A site that mixes greasy side chains, exposed backbone and charged groups poses a problem of matching: a binder must cover the nonpolar surface without leaving polar groups stripped of water and unpaired. Here the site belongs to a FeoA family protein from Succinimonas, and the binder is an antibody Fv. All structures and outcomes are computed, not measured by experiment.

The target sequence is: MLFSELKSGQVAEIKAIKAGELHARRLYEMGFLPHTRISLEHVATLGSPVIAGIRGFCIVLGKKDADSIEVEVISE

The starting design is: VH: QVQLVQSGAEVKKPGSSVKVSCKASGGNIINDEIIWVRQAPGQGLEWMGRILLSYGVTNYAQKFQGRVTITADKSTTTAYMELSSLRSEDTAVYYCARYVLIGSYPLILDWGQGTLVTVSS VL: DIQMTQSPSTLSASVGDRVTITCRASQSIDDYLAWYQQKPGKAPKLLIYKASTLQSGVPSRFSGSGSGTEFTLTISSLQPDDFATYYCQQAEEAPLTFGQGTKLEIK

Co-folded model of the target and the binder:
């Protein structure tokens, strides 16, 4: 499933980045790596941006980025 | 370069609350986190929680859930940590710190000077 | 939660010595490990992040190594200014956790 499909408070594991080469490279450089835990911390009023929790840090993601991160839910 | 300045030392009675302030200056930190870490006398460092200043998103260590509240005032770039139902074991130096992302790596870069909170009967 | 265990708890050494402090994580943290120095009455100061990357302004006698679950901080030639307590800290996941500390005493 995609990170954009998580519900607030869910924790997942990153499986892959589903984006073109340049966009995927940028996400990898930001630390969105396979096997890394990621959580949905907040959804802004209009549904975008979203706040991802990764490595104990919050990152603001736009819809395009959130739709590019393939995840597997670990816990609720 | 960012500087974090905390409010002064406090002496509190058991059962009361304390609110420590942490004012950030010297940089654009709106996308950074302020974390709170405490250190009891002669002891190690213990993470209490965090706030993302831009959106007010908070998370707390389970040990402090229900007793700690972290807030911020974006207009003054000031974070606050309030700890309620104080006990003698809450006697510690309370630090705020700036938690930042450098490249892909999060780290605790800037620390406040610390605020001693003494809880005595 | 990821537990961080340091050894030794106290280390005595002389100026000029090479000292090694170790840190073990209860599960893999890849290279998301930082080292801090703390002197009495002061806030901690970042020395190393990403297990081995030296923070700006930190003397080159400090080095870090390791990945996964075992990490080492090394001071190649101990100086009087290095008398302090050292902490490791994992940055793989919240809650952030610290080792219990290693007090380095200079003989």
């Amino acid at each position: 499933m995609l990170f954009s499909e998580l519900k607030s408070g869910q924790v997942a594991e990153i499986k892959a980045i589903k984006a073109g080469e340049l966009h995927a490279r940028r996400l990898y450089e930001m630390g969105f790596l396979p096997h890394t835990r990621i959580s949905l911390e907040h959804v802004a009023t209009l549904g975008s941006p979203v706040i991802a929790g990764i490595r104990g840090f919050c990152i603001v993601l736009g819809k395009k980025d959130a739709d590019s991160i393939e995840v597997e839910v670990i816990s609720e | 370069q960012v500087q974090l300045v905390q409010s002064g030392a406090e002496v509190k009675k058991p059962g009361s609350s304390v609110k420590v302030s942490c004012k950030a200056s010297g940089g654009n930190i709106i996308n950074d986190e302020i974390i709170w870490v405490r250190q009891a006398p002669g002891q190690g460092l213990e993470w209490m929680g965090r706030i993302l200043l831009s959106y007010g998103v908070t998370n707390y260590a389970q040990k402090f859930q229900g007793r700690v509240t972290i807030t911020a005032d974006k207009s003054t770039t000031t974070a606050y940590m309030e700890l309620s139902s104080l006990r003698s074991e809450d006697t510690a130096v309370y630090y705020c710190a700036r938690y930042v992302l450098i490249g892909s790596y999060p780290l605790i870069l800037d620390w406040g000077q610390g605020t001693l909170v003494t809880v005595s009967s | 939660d990821i537990q961080m265990t340091q050894s030794p708890s106290t280390l005595s050494a002389s100026v000029g010595d090479r000292v090694t402090i170790t840190c073990r994580a209860s599960q893999s943290i890849d290279d998301y490990l930082a080292w801090y120095q703390q002197k009495p009455g002061k806030a901690p100061k970042l020395l190393i992040y990403k297990a081995s990357t030296l923070q700006s302004g930190v003397p080159s006698r400090f080095s870090g190594s390791g990945s996964g679950t075992e990490f080492t901080l090394t001071i190649s030639s101990l100086q009087p200014d290095d008398f302090a307590t050292y902490y490791c800290q994992q940055a793989e996941e919240a809650p952030l956790t610290f080792g219990q500390g290693t007090k380095l005493e200079i003989k």

Numbering runs sequentially along each chain rather than by an antibody scheme, and binder residues are marked heavy or light. The heavy chain covers target I51, F57, C58 and V60, while the light chain meets target R37 and R55. Each mutant is made from and compared with the current lead, initially the starting design.

Binding after L to V at heavy position 101 is predicted to be weaker. Leucine rests against target F57, and the shorter valine may not reach the ring as well, although the mutant's placement is too uncertain to confirm this.

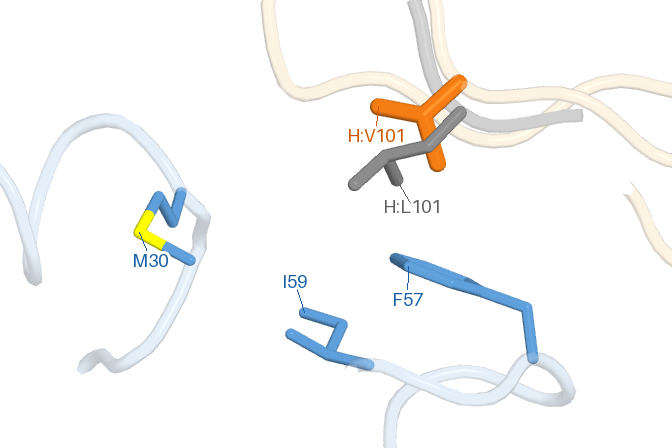
L to V at heavy position 101 is shown with target M30, F57 and I59, with the old side chain gray, the new one orange and the target blue. Here and below, any dashes link polar atoms that lie close in one sampled model; the discussion ignores those that don't recur across predictions.

For R to S at heavy position 50, predicted affinity falls. Arginine forms a salt bridge with target E41 and a hydrogen bond to the backbone of target G56. No reliable complex emerges, but a small, neutral serine is unlikely to replace both interactions.

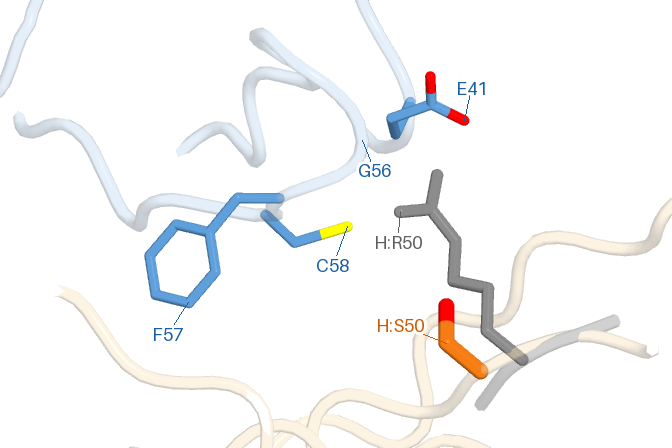
R to S at heavy position 50 is shown with target E41, G56, F57 and C58.

Substituting Y to K at heavy position 99 weakens modelled binding. Tyrosine lies against target G56 and F57 and hydrogen-bonds to the backbone of target R55. Lysine has no flat ring to offer this surface, though its own contacts remain unresolved.

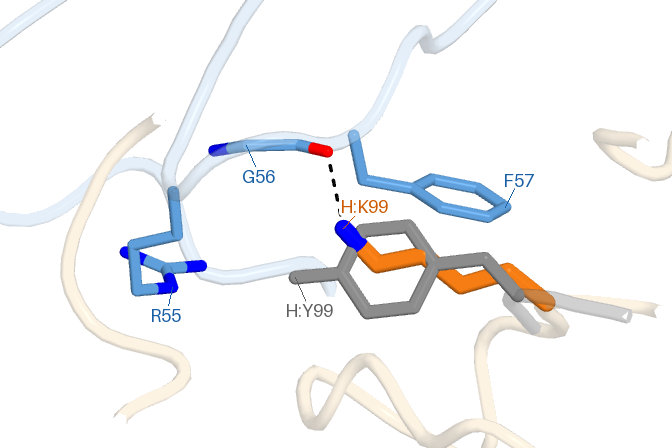
Y to K at heavy position 99 is shown with target R55, G56 and F57.

Y to E at heavy position 99 is predicted to be unfavorable. The mutant has no dependable structure, but the result suggests that a negative charge near target R55 cannot replace tyrosine's packing and backbone bond.

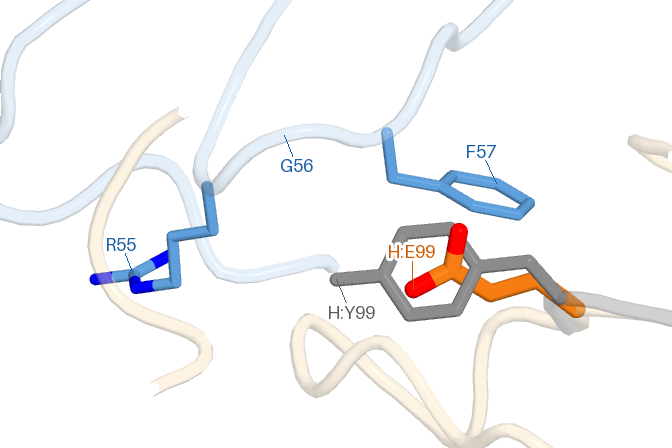
Y to E at heavy position 99 is overlaid on the earlier pose beside target R55, G56 and F57.

By the model's reckoning, combining E to R at heavy position 33, Y to R at heavy position 99 and E to Y at light position 93 gives a weaker binder. The original residues engage target R55 through C58 and pair with target R37. With the new arrangement uncertain, no one substitution can be blamed.

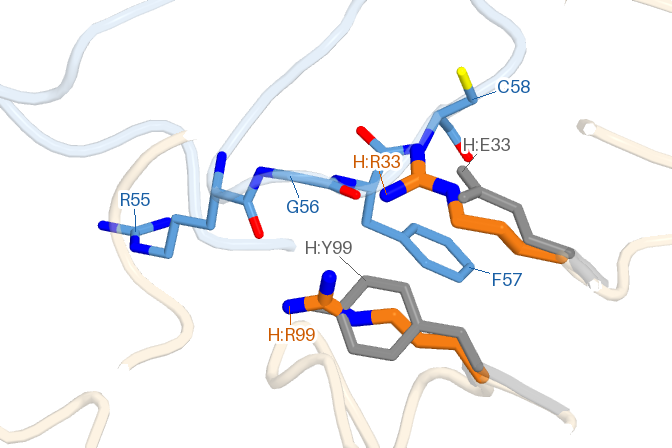
E to R at heavy position 33 and Y to R at heavy position 99 are overlaid on the earlier pose beside target R55 through C58.

Binding after A to S at light position 91 is predicted to be stronger, and this mutant becomes the current lead. Both side chains only graze target R55. Elsewhere, heavy V57 gains contact with target E41 and heavy P106 loses contact with target F57, shifts that do not clearly explain the gain.

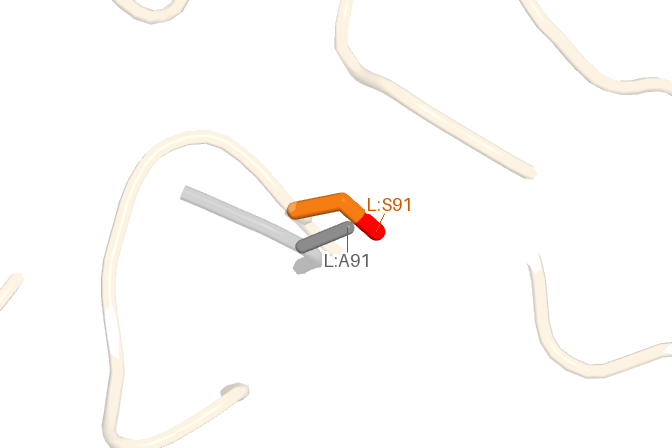
A to S at light position 91 is shown with no target residue close enough to draw.

For Y to F at heavy position 99, predicted affinity falls sharply. Phenylalanine keeps the ring but lacks the hydroxyl, which points to the bond with the backbone of target R55 as important. This remains an inference, since the mutant cannot be placed reliably.

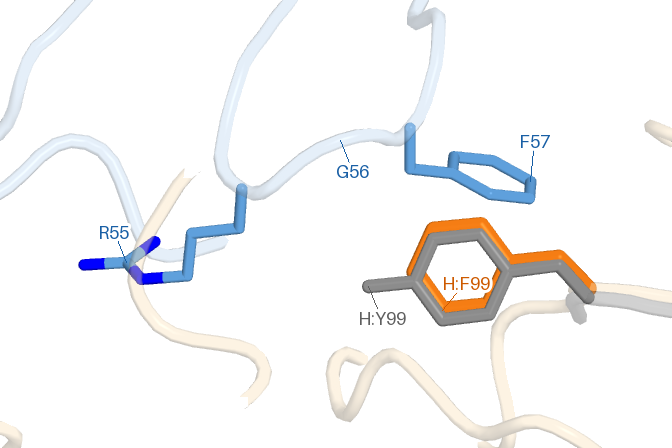
Y to F at heavy position 99 is overlaid on the earlier pose beside target R55, G56 and F57.

Substituting E to W at light position 93 weakens computed binding. Glutamate makes a salt bridge with target R37, which a bulky, neutral tryptophan cannot preserve. That loss is a plausible cause, though the new geometry is uncertain.

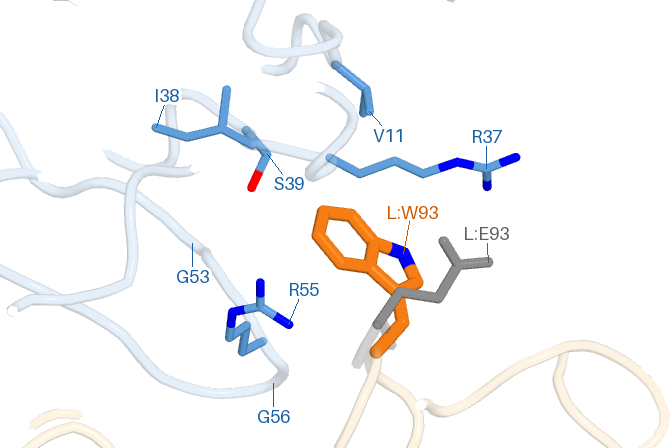
E to W at light position 93 is shown with target residues including R37, G53 and R55.

Y to Q at heavy position 99 is unfavorable in the model. Glutamine still touches target F57, but bonds to the backbone of target G56 instead of R55. Heavy V57 trades target E41 for I51, and heavy P106 regains target F57. Apparently these contacts do not make up for tyrosine's ring and precisely placed hydroxyl.

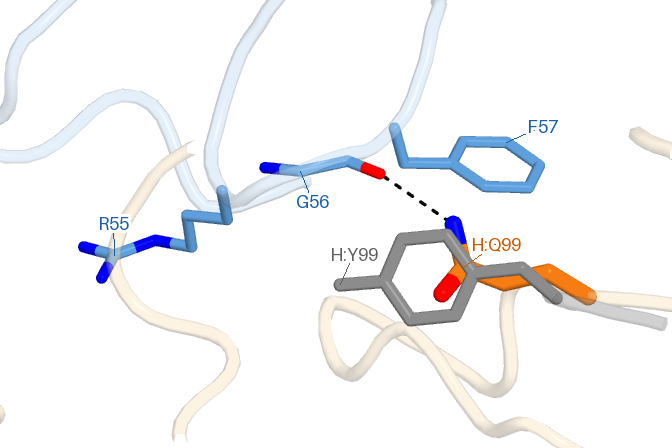
Y to Q at heavy position 99 is shown with target R55, G56 and F57.

By the model's reckoning, E to L at heavy position 33 makes a stronger binder, which becomes the current lead. Leucine keeps the packing against target F57 and C58 but gives up the bond to the C58 backbone, and heavy N59 loses its hydrogen bond to target E41. Removing a charge from a largely nonpolar contact may outweigh both losses, because a carboxylate is costly to take out of water.

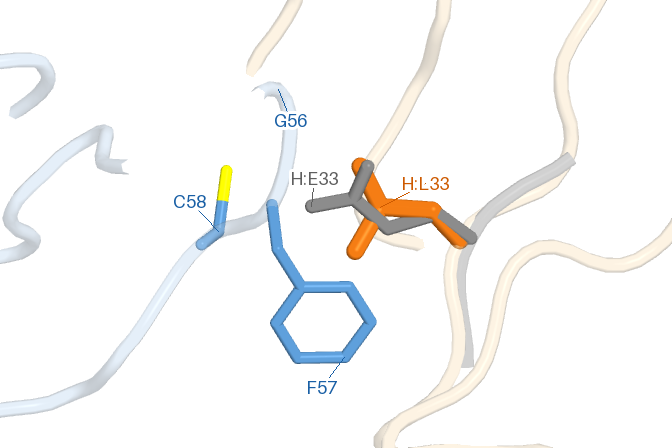
E to L at heavy position 33 is shown with target G56, F57 and C58.

Binding after Y to G at light position 32 is predicted to be much weaker. Tyrosine both lies against target R55 and hydrogen-bonds to it. The mutant yields no trustworthy complex, but glycine has no side chain for either task.

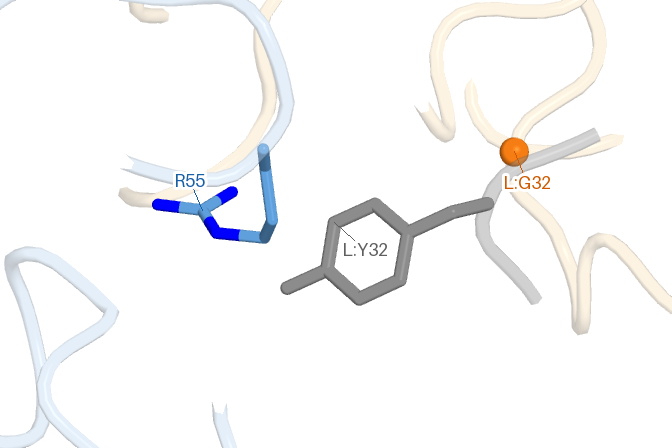
Y to G at light position 32 is shown with target R55.

For L to S at heavy position 33, predicted affinity drops steeply. Serine scarcely reaches target F57 and C58, where leucine sits snugly. Neutrality alone therefore seems insufficient: the side chain must also fill the space.

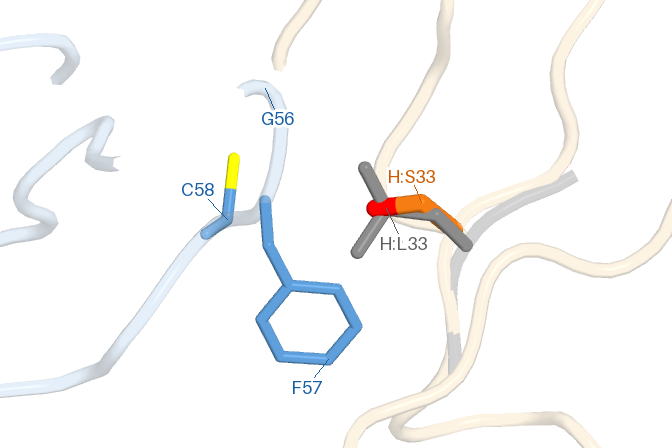
L to S at heavy position 33 is shown with target G56, F57 and C58.

Together, L to N at heavy position 33, L to K at heavy position 101 and S to A at heavy position 104 strengthen predicted binding, and all three pass into the current lead. Asparagine keeps the packing on target F57 and C58 and restores the C58 backbone bond without a charge. Lysine retains leucine's contact with target F57 and adds a bond to the backbone of target M30.

At heavy position 104, serine's contact with target M30 gives way to a backbone-to-backbone hydrogen bond with target E29. Heavy R50 also gains contact with target C58, and heavy P106 with target R55 and F57. Better pairing of the target's backbone may explain the gain, but no substitution can be credited alone.

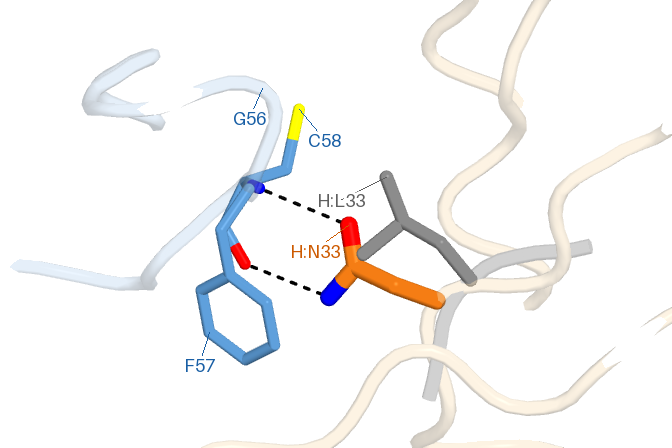
L to N at heavy position 33 is shown with target G56, F57 and C58.

The combination of Y to W at heavy position 55, G to L at heavy position 103 and E to G at light position 92 is predicted to be unfavorable. Tryptophan keeps target I51 and exchanges target V60 for H42, A44 and P49, while leucine, like the glycine before it, only brushes target E29 and M30. Light position 92 loses its salt bridge to target R55, and heavy P106 leaves target F57. The lost charge pair may contribute, but its effect is not isolated.

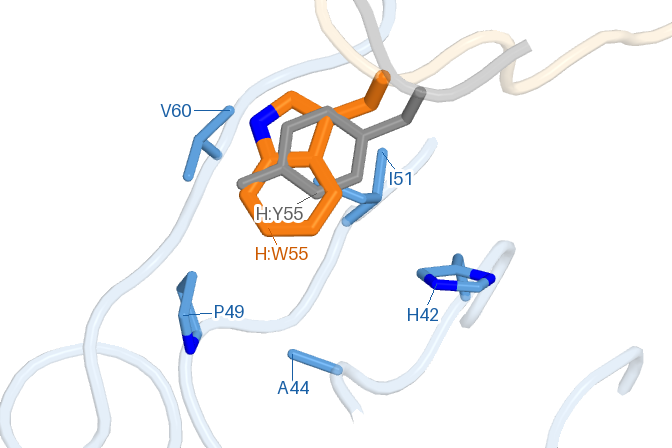
Y to W at heavy position 55 is shown with target H42, A44, P49, I51 and V60.

By the model's reckoning, V to H at heavy position 57 gives a weaker binder. Valine fits against target E41, H42 and I51. Histidine adds a hydrogen bond to E41 but loses H42, suggesting that a compact nonpolar fit is worth more here than the extra bond.

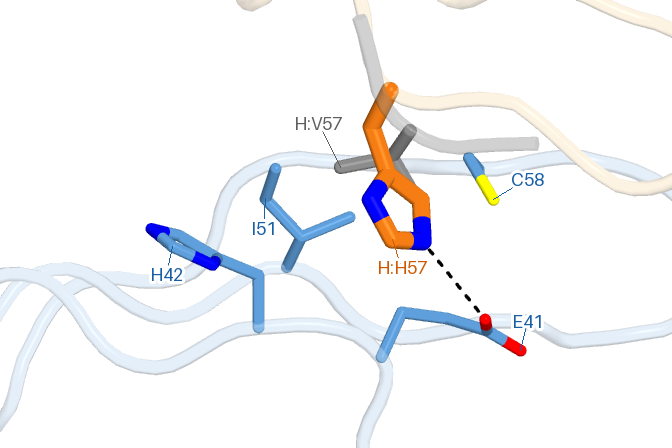
V to H at heavy position 57 is shown with target E41, H42, I51 and C58.

Binding after N to W at heavy position 33, Y to I at heavy position 99 and S to R at light position 91 is predicted to be far weaker. The antibody docks differently, and these positions abandon target R55 through C58. Tryptophan meets target E21, A24 and Y28 and bonds to the E21 backbone, while isoleucine touches E21 and arginine forms a salt bridge with it. Individually reasonable contacts apparently fail to replace the original network.

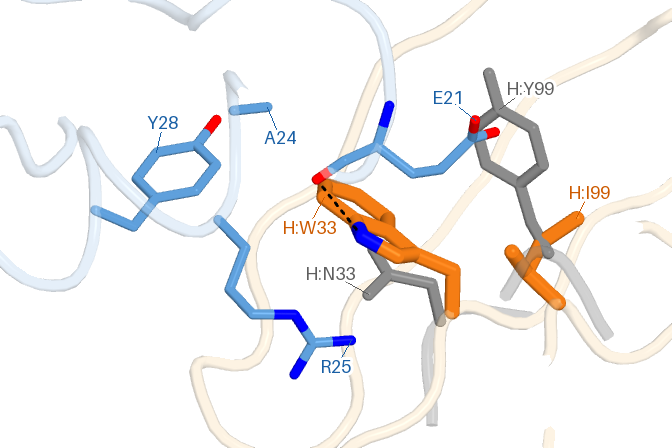
N to W at heavy position 33 and Y to I at heavy position 99 are shown with target E21, A24, R25 and Y28, with the old binder overlaid on the new pose.

For Y to L at heavy position 55, predicted affinity falls. Tyrosine spans target I51 and V60, whereas leucine reaches only I51. Heavy L52 also loses target I51, and heavy V57 trades target H42 for C58, so the smaller side chain seems to disturb its neighbors' packing too.

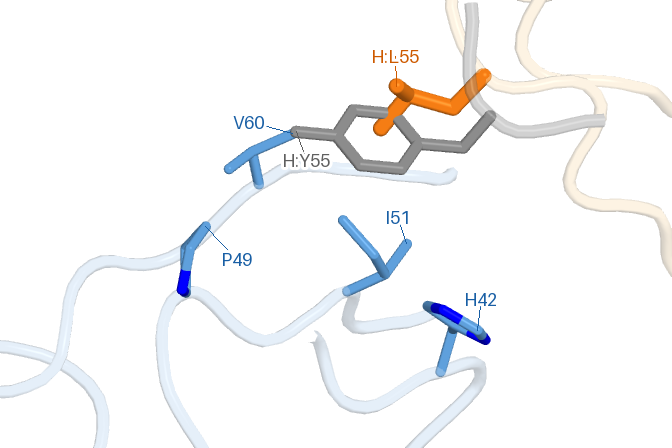
Y to L at heavy position 55 is shown with target H42, P49, I51 and V60.

The best design overall carries E to N at heavy position 33, L to K at heavy position 101, S to A at heavy position 104 and A to S at light position 91. It is predicted to bind far better than the start, and its interface is modelled with confidence.

Its sequence is: VH: QVQLVQSGAEVKKPGSSVKVSCKASGGNIINDNIIWVRQAPGQGLEWMGRILLSYGVTNYAQKFQGRVTITADKSTTTAYMELSSLRSEDTAVYYCARYVKIGAYPLILDWGQGTLVTVSS VL: DIQMTQSPSTLSASVGDRVTITCRASQSIDDYLAWYQQKPGKAPKLLIYKASTLQSGVPSRFSGSGSGTEFTLTISSLQPDDFATYYCQQSEEAPLTFGQGTKLEIK

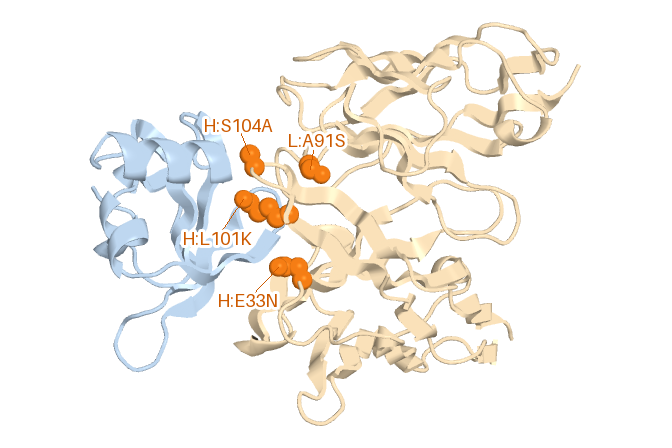
The whole final complex shows the target in pale blue, the binder in pale orange and the side chains that differ from the start as orange spheres.

The predictions favor a binder that surrounds target F57 while pairing with the nearby backbone. Heavy position 99 wants tyrosine, with both ring and hydroxyl. Heavy position 33 suits a neutral, medium-sized side chain: leucine, or asparagine in company with heavy K101 and A104, which bond to the backbone of target M30 and E29. Around target I51, aromatic heavy Y55 and compact heavy V57 are preferred.

The predictions also favor complementary partners for the charges: heavy R50 for target E41, light E93 for target R37, and light Y32, probably with light E92, for target R55. Serine is preferred to alanine at light position 91 for no evident structural reason. The changes to avoid are shrinking side chains that pack, breaking salt bridges, and giving up a close fit merely to gain a hydrogen bond.